Working a Helical Interface on a Nematode CARD Domain

The target is a CARD domain-containing protein from Bursaphelenchus, a genus of nematode worms, and the sequence used here may be only one domain of it. CARD domains are helical modules that commonly work by binding other proteins.

Target sequence: MNITEHSAEIPLNPSRQQLEHEKSLNMERVRKQLTDVNIRDLVPTLVARQVLRTYEMSTVYSKTDPDGQLDKLIELLRTRNHWLGPLIDALIRSGQTTVAENLLRHTQSEM

The site lies mostly on helices. Leu84, Ile88, Ile92 and Leu104 of the target give it a greasy character, with small residues such as Gly85 and Ala100 among them. Charge surrounds this: Arg49, Arg93 and Arg105 are positive, Asp89 and Glu101 negative. Loop residues, including Asn81, His82 and Ser109, complete the site.

The binder is a minibinder, a small helical protein that meets the target through its helices 1 and 3.

Starting design: SEEEEALRDLERIYREGRRAVRRIERRARRSGKSPEEVRRILRSPRLKAYKRVLDAIAEHIEAKKERMLREYEEAEQ

Here is the predicted structure of the unmutated complex.
Amino acid sequence: MNITEHSAEIPLNPSRQQLEHEKSLNMERVRKQLTDVNIRDLVPTLVARQVLRTYEMSTVYSKTDPDGQLDKLIELLRTRNHWLGPLIDALIRSGQTTVAENLLRHTQSEM
Amino acid sequence: SEEEEALRDLERIYREGRRAVRRIERRARRSGKSPEEVRRILRSPRLKAYKRVLDAIAEHIEAKKERMLREYEEAEQ
């Protein structure tokens, strides 16, 4: 994120705008797959795999409701270069094997 | 590259998972338990579900390799 820029100062070209739209849709699919997962159960593995830092863990836990925790997690994952492997690992370790399988099959188009 | 690191991460998870499955199966077979109980462990829904996730990881890895190869070939043209 560039702290010194306004969000609208540099418009994306059409190809970039389409790519960013597709990335947003991909993260919406990920969010949907996690709706019924207890997000608090995933966080320790995501920290151990260095996808989340310790202070980011605190920001997730600070949300008072499951949807807030999920929204914060998704926000953090959007900023990572690679997040799928660690997320799958977290889901497996928390016993969410069906969610992990579905997530892998639905993100094959990757953005 | 970032994409190669993501692939290696998935490959690591796959290898660790396959080793874990092999350990579970080996332990069951060498346990001294009745043949019926060994079969129950080896055919358990929980172990089957884990194997399905590992298969899905392998499929994801192969699809990713194929995309990376296509992109490399297109860039070379």

In the starting model, binder helix 1 places Glu2 at the target's Asn81, Ile13 against Gly85 and Asp89, and Glu16 in a salt bridge with Arg49. Binder helix 3 supplies Tyr50, Val53, Ala56 and Ile57 for the greasy surface, Arg52 to pair with Glu101, Glu59 to pair with Arg105, and His60 beside Leu84 and Leu104. No laboratory test stands behind any of this: the structures and the effects on binding are all computed.

Trial 1. Problem: The starting design is the current lead. On its helix 3, A56V adds a little bulk and E59T swaps a negative side chain for a neutral one. What happens to computed binding? Solution: It goes down by a large margin, and the lead stays. Ala56 had rested on the target's Leu104 and Glu59 had paired with Arg105; for the double mutant the model settles on no reliable placement, so no new contacts can be read. Threonine has no charge to offer Arg105, which may contribute, but the two mutations are not separated.

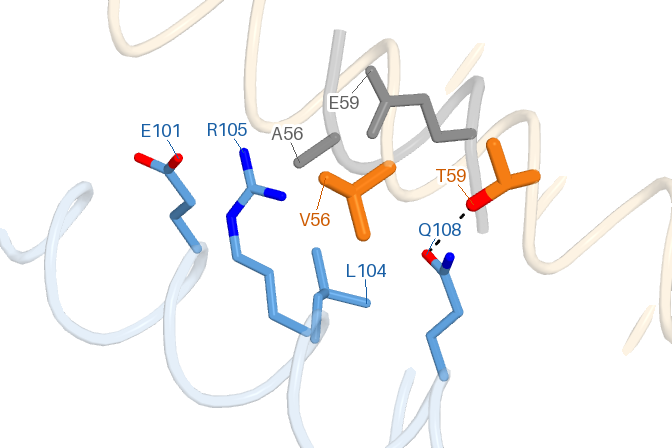
Close-up of A56V and E59T, with the old side chains gray, the new ones orange and the target's Glu101, Leu104, Arg105 and Gln108 blue. Here and below, any dashes link polar atoms that lie close in one sampled model; a bond that most other predictions lack is treated as absent in the text.

Trial 2. Problem: A56V returns, now with A6G on helix 1, again on the starting design. Does the new partner change the picture? Solution: The pair comes out far behind in the prediction and is dropped. Gly6 still only grazes the target's His82, and Val56 still touches Leu104. The binder shifts, however: Ile57 loses Ile88, Glu59 loses its salt bridge with Arg105, and His60 loses Leu84. The extra bulk of valine may disturb a close fit, though this pair alone cannot prove it.

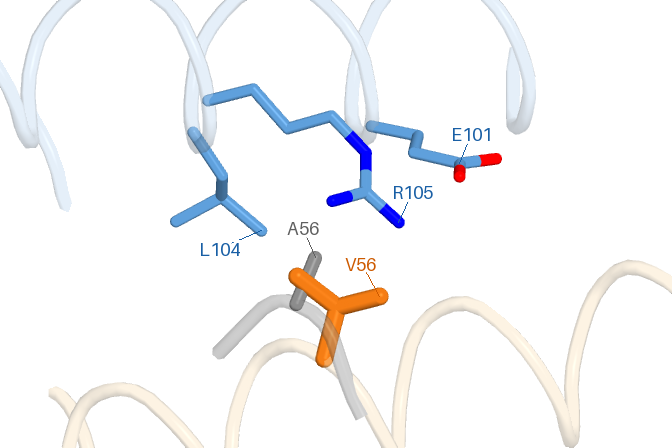
Close-up of A56V beside the target's Glu101, Leu104 and Arg105.

Trial 3. Problem: Y50W trades one aromatic side chain on helix 3 for a larger one. Is a bigger ring an advantage? Solution: Not in the prediction, where computed binding goes down and the lead is kept. Both Tyr50 and Trp50 lie against the target's Ile92, so the contacts do not explain the loss. Tryptophan's greater size may simply suit this spot less well.

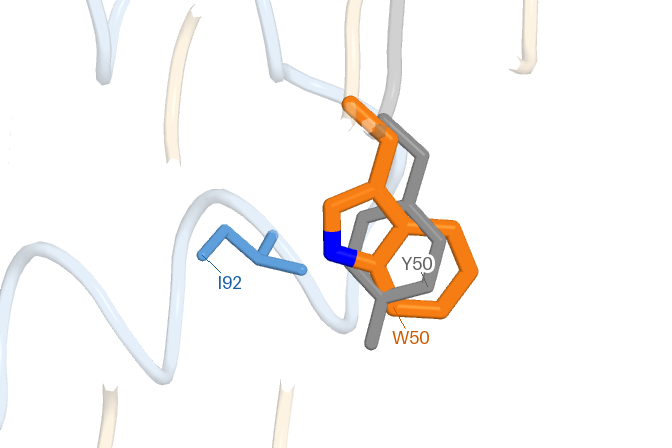
Close-up of Y50W beside the target's Ile92.

Trial 4. Problem: R52F replaces a long, positive side chain on helix 3 with a greasy ring. Which does the site prefer? Solution: Arginine, as modelled; the mutant comes out behind and is not carried forward. Arg52 rests on the target's Glu101 and forms a salt bridge with it, whereas Phe52 only skims that residue. Neighboring Val53 also loses Ala100. The likely reason is charge, since phenylalanine cannot pair with Glu101.

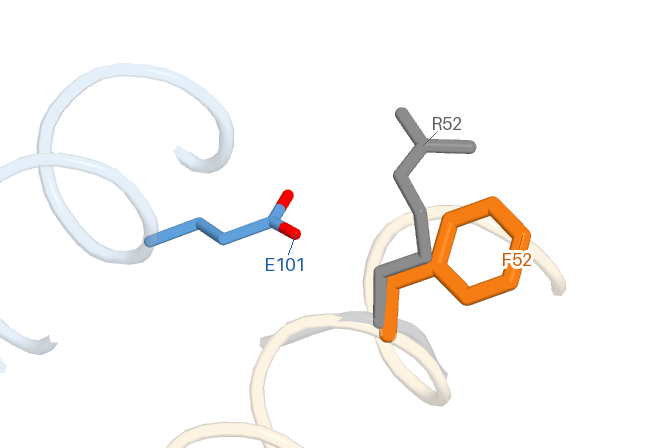
Close-up of R52F beside the target's Glu101.

Trial 5. Problem: E16N on helix 1 and H60N on helix 3 put a smaller, neutral amide at two positions. How much does computed binding move? Solution: Hardly at all, and the starting design remains the lead. Yet contacts do disappear. Glu16 had a salt bridge with the target's Arg49, while Asn16 holds nothing steadily. His60 had touched Leu84 and Leu104 and hydrogen-bonded to the backbone of Leu104; Asn60 keeps only its packing against Leu104. The contacts do not explain the level result, and opposing effects within the pair could be hidden.

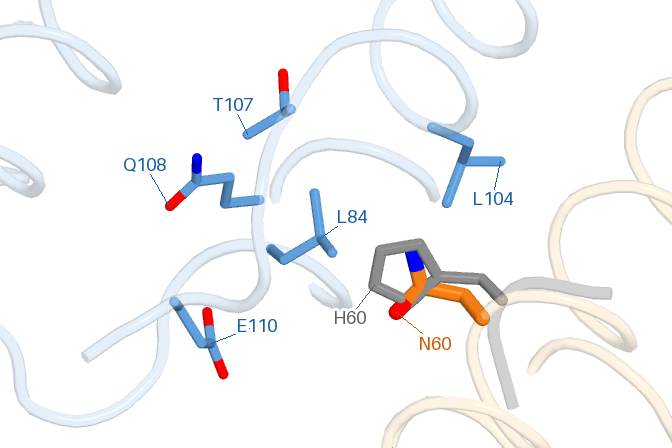
Close-up of H60N with the target's Leu84, Leu104, Thr107, Gln108 and Glu110.

Trial 6. Problem: R67K, farther along helix 3, exchanges one positive side chain for another. Does the difference matter? Solution: Computed binding is essentially unchanged, and the lead stays as it was. Arg67 brushes the target's Gln108; Lys67 brushes Met111 instead, and nearby Lys64 now rests on Met111 too. The charge is preserved and the contacts are light, which probably accounts for the small effect.

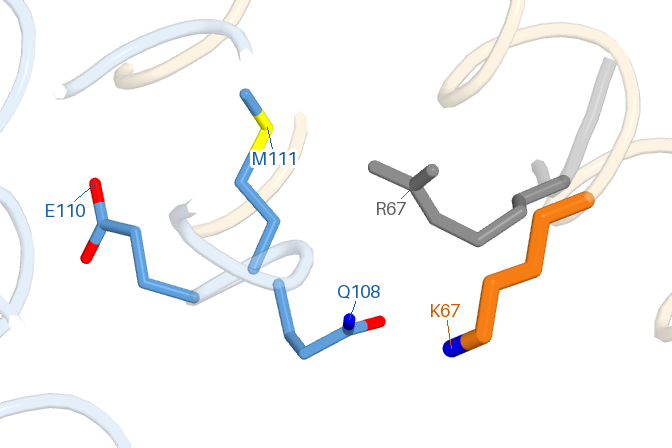
Close-up of R67K with the target's Gln108, Glu110 and Met111.

Trial 7. Problem: D9K turns a negative side chain on helix 1 into a positive one. Can the site accept the reversal? Solution: The prediction says no: the mutant falls far behind, and the lead is unchanged. Asp9 touches the target's His82, Gly85 and Pro86 only lightly, but with Lys9 the model finds no dependable placement at all. Reversing the charge is the obvious suspect, although such light contacts do not show why the loss is so large.

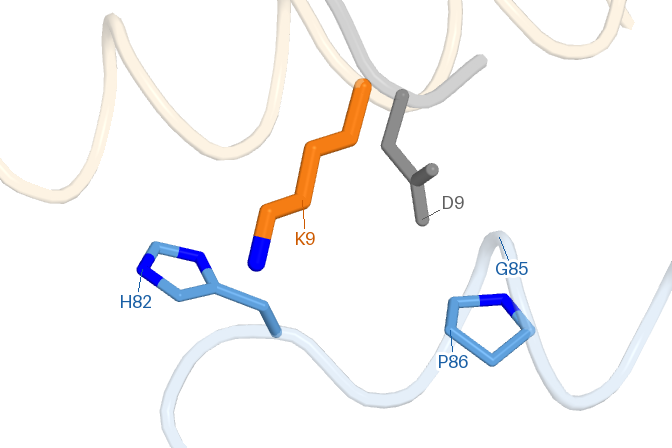
Close-up of D9K with the target's His82, Gly85 and Pro86.

Trial 8. Problem: E3S and A6G fall together near the start of helix 1, one removing a charge and the other a methyl group. What do they do to the starting design? Solution: The pair comes out ahead in the prediction and becomes the current lead. Position 3 has no steady contact with the target before or after, and position 6 only grazes His82 in both versions. The contacts therefore do not explain the gain, and neither mutation can claim it alone.

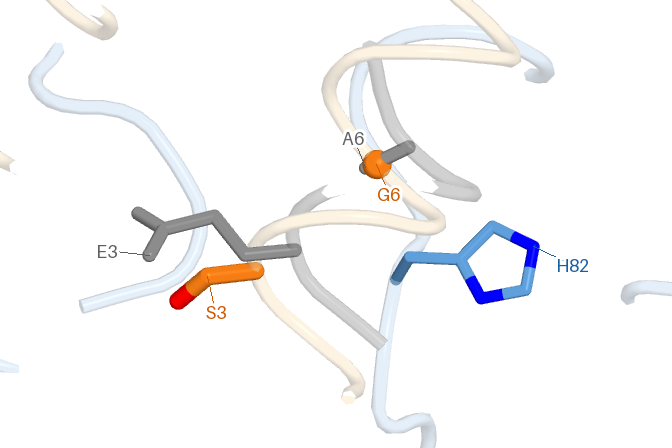
Close-up of E3S and A6G near the target's His82.

Trial 9. Problem: On the new lead, R52V puts a short greasy side chain where arginine was. Does it fare differently from phenylalanine? Solution: Computed binding goes down again, so Arg52 stays. Val52 still lies against the target's Glu101 but gives up the salt bridge, and Val53 loses its own contact with Glu101. As with phenylalanine, the missing positive charge is a plausible cause.

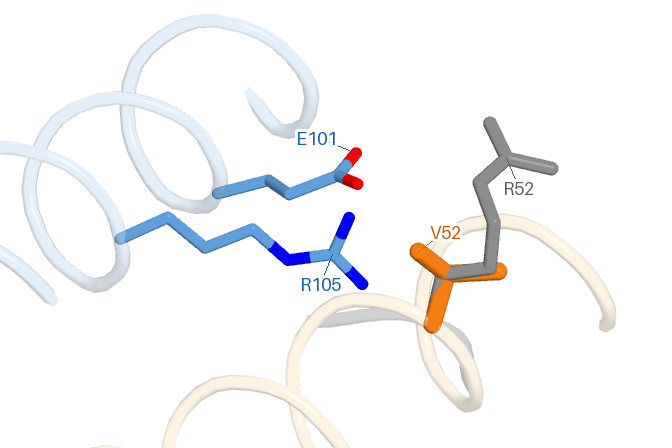
Close-up of R52V with the target's Glu101 and Arg105.

Trial 10. Problem: D9E lengthens an acid on helix 1, while V53A trims a greasy side chain on helix 3. Where does the pair land? Solution: Far behind the lead, which is retained. Glu9 still rests on the target's Pro86, as Asp9 did. Val53 had covered Ile92, Thr97, Ala100 and Glu101; Ala53 reaches only Ile92. Elsewhere Glu2 loses packing on Asn81, Leu10 on Gly85 and Arg52 on Glu101, while Glu16 comes near the like-charged Asp89. Alanine's smaller surface probably matters, but the pair is not split.

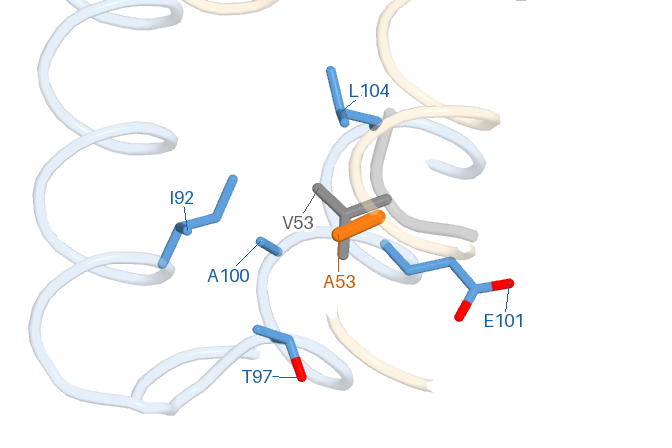
Close-up of V53A with the target's Ile92, Thr97, Ala100, Glu101 and Leu104.

Trial 11. Problem: E2H swaps an acid for histidine on helix 1, and H60S swaps histidine for small serine on helix 3. Is the exchange worthwhile? Solution: The double mutant comes out behind in the prediction and is set aside. Glu2's contact with the target's Asn81 has no steady replacement. His60 had touched Leu84, Leu104 and Ser109 and hydrogen-bonded to the backbone of Leu104, whereas Ser60 just reaches Leu104. Leu10 also loses Gly85. Serine may be too small to fill histidine's place, though E2H may share the blame.

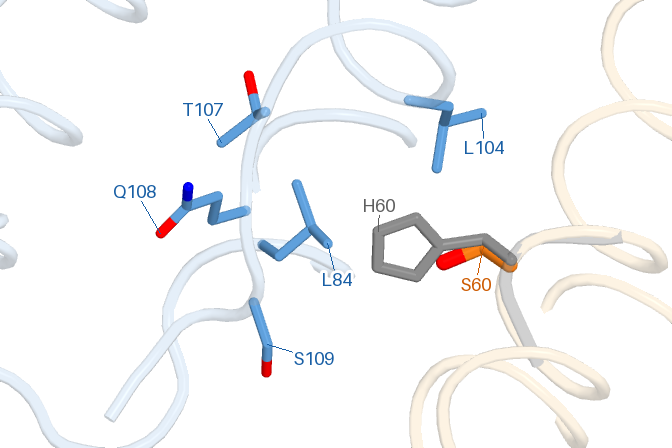
Close-up of H60S with the target's Leu84, Leu104, Thr107, Gln108 and Ser109.

Trial 12. Problem: A56E, alone this time, places a long acid on helix 3, with the target's arginines not far off. Does a new charge pay? Solution: Computed binding drops heavily, and Ala56 is kept. Glu56 stays against the target's Leu104 and Arg105 and even gains a salt bridge with Arg105. But Glu59 loses its own bridge to that arginine, Arg52 comes near it with like charge, Ile57 loses Leu104, and Leu10 loses Gly85. The larger, charged side chain seems to gain one pairing at the expense of its neighbors.

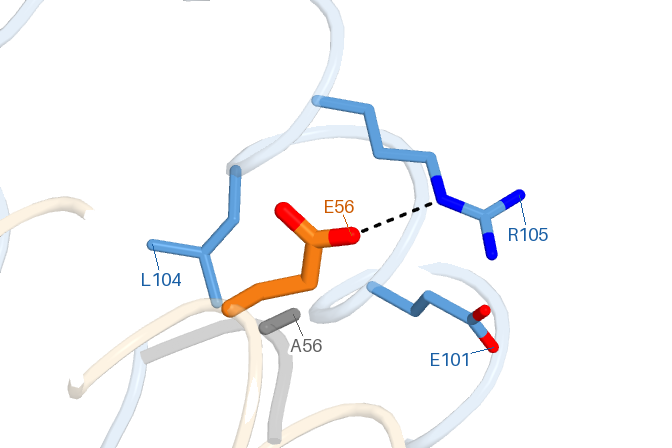
Close-up of A56E with the target's Glu101, Leu104 and Arg105.

Trial 13. Problem: H60Q keeps a polar side chain on helix 3 but removes the ring. Is hydrogen bonding enough? Solution: The mutant lands behind the lead, which does not change. Gln60 hydrogen-bonds to the backbone of the target's Leu104 and Thr107 and still touches Leu104, but loses Leu84 and Ser109; Leu10 also leaves Gly85. The added hydrogen bond may not make up for the packing lost with the ring.

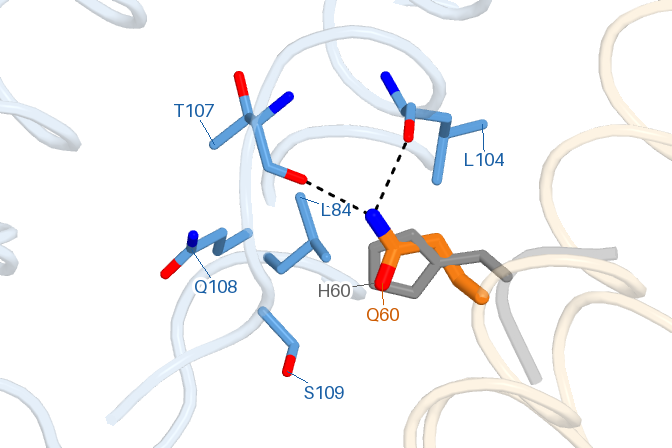
Close-up of H60Q with the target's Leu84, Leu104, Thr107, Gln108 and Ser109.

Trial 14. Problem: I13D puts an acid into helix 1, and E59Y puts an aromatic ring in place of an acid on helix 3. How does the lead take them? Solution: Badly, by the model's account: the pair is far behind and goes no further. Ile13 had rested on the target's Gly85 and Asp89, and Glu59 had paired with Arg105. No trustworthy placement emerges for the mutant. Asp13 would bring negative charge toward Asp89, a likely problem, but the share owed to E59Y is unknown.

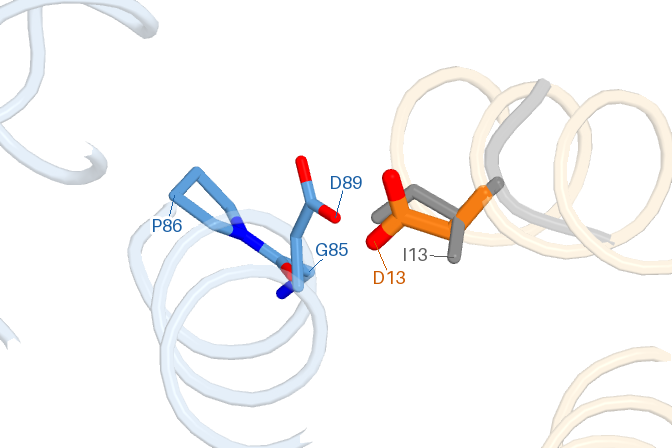
Close-up of I13D, laid onto the earlier design's pose, with the target's Gly85, Pro86 and Asp89.

Trial 15. Problem: H60E tries an acid at position 60. Does negative charge serve better there than histidine? Solution: It does not in the prediction; computed binding goes down and His60 remains. Glu60 still touches the target's Leu84 and Leu104 and hydrogen-bonds to Ser109, but the bond to the backbone of Leu104 is gone. Glu2 gains contact with His82, including a hydrogen bond from its own backbone, while Leu10 loses Gly85 and Glu16 nears like-charged Asp89. Glutamate's contacts seem a poor substitute for histidine's.

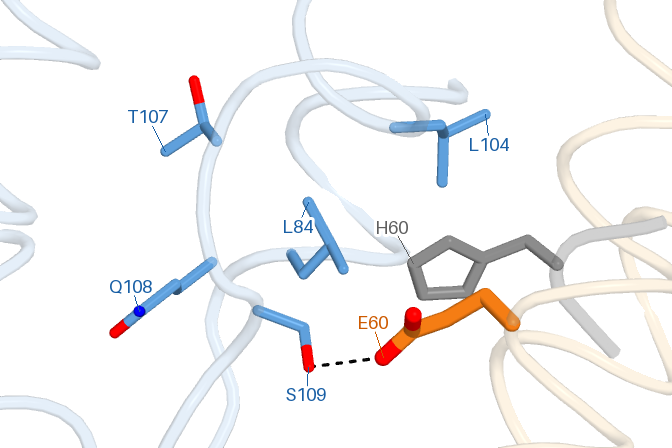
Close-up of H60E with the target's Leu84, Leu104, Thr107, Gln108 and Ser109.

Trial 16. Problem: E74F places a large greasy ring near the far end of helix 3. Does the binder find a use for it? Solution: Computed binding stays about level, so the lead is not replaced. Neither Glu74 nor Phe74 holds a steady contact with the target. Val53 loses its touch on Glu101, with no clear effect on the outcome. Position 74 probably sits too far from the main contacts to matter much.

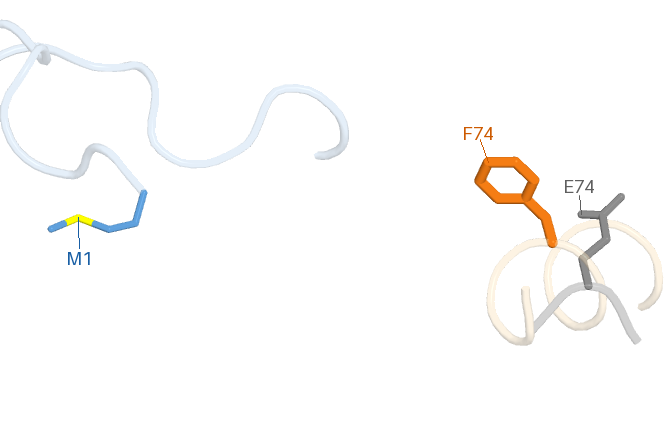
Close-up of E74F with the target's Met1.

Trial 17. Problem: I13V shortens a greasy side chain on helix 1 while keeping it branched. Is the smaller version a cost or a benefit? Solution: A benefit, as computed: the mutant comes out ahead and becomes the current lead. Val13 rests on the target's Gly85 and Asp89 just as Ile13 did. Glu16 now forms a salt bridge with Arg93, though it also sits near like-charged Asp89. The new pairing with Arg93 may be part of the gain.

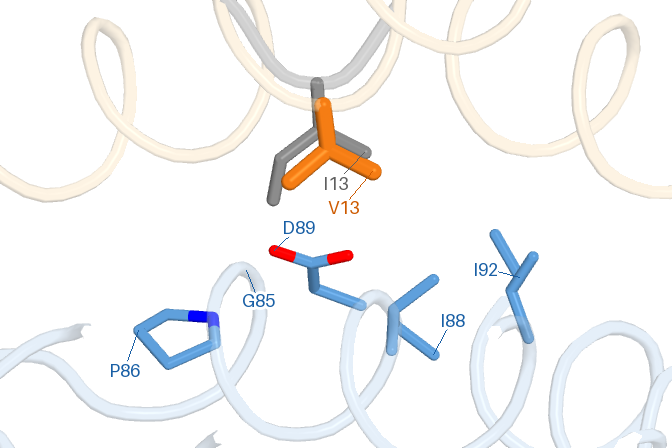
Close-up of I13V with the target's Gly85, Pro86, Ile88, Asp89 and Ile92.

This last lead is the overall best, carrying E3S, A6G and I13V, and its computed binding is far ahead of the starting design's.

Final design: SESEEGLRDLERVYREGRRAVRRIERRARRSGKSPEEVRRILRSPRLKAYKRVLDAIAEHIEAKKERMLREYEEAEQ

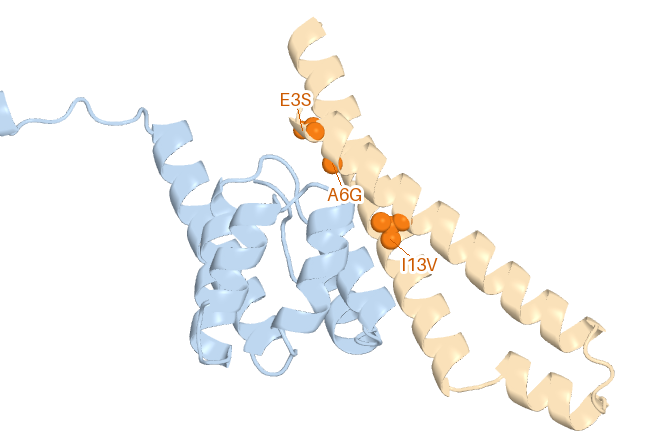
The whole final complex, with the target pale blue, the binder pale orange and the side chains that differ from the start shown as orange spheres.

What does this target want from a binder? The predictions favor a greasy core on helix 3, edged with matched charges. Val53 and Ile57 cover the surface around Ile92, Ala100 and Leu104, and trimming Val53 to alanine was costly, though only tested alongside D9E. Tyrosine is preferred to tryptophan at position 50. Position 56 should stay small: glutamate alone was heavily penalized, and valine failed in both of its pairings.

Charge should answer charge. Arg52 facing Glu101 is well supported, since two greasy replacements both lost ground. Glu59 facing Arg105 looks valuable, but its replacements were always tested with a second mutation. Glu16 can pair with Arg49 and Arg93, yet losing it together with His60 left the prediction level, so its worth is unsettled. Histidine is the safer choice at position 60: glutamine and glutamate each did worse alone, and serine did worse in a pair, with that level asparagine pair as the caution.

On helix 1, position 13 favors a compact greasy side chain, with valine ahead of isoleucine; an acid there is risky beside Asp89. Position 9 should not become lysine. Serine at 3 and glycine at 6 help as a pair for reasons the contacts do not reveal. Positions 67 and 74 tolerated the changes tried, so they offer little leverage. Above all, avoid bulk or charge at position 56 and the loss of positive charge at position 52.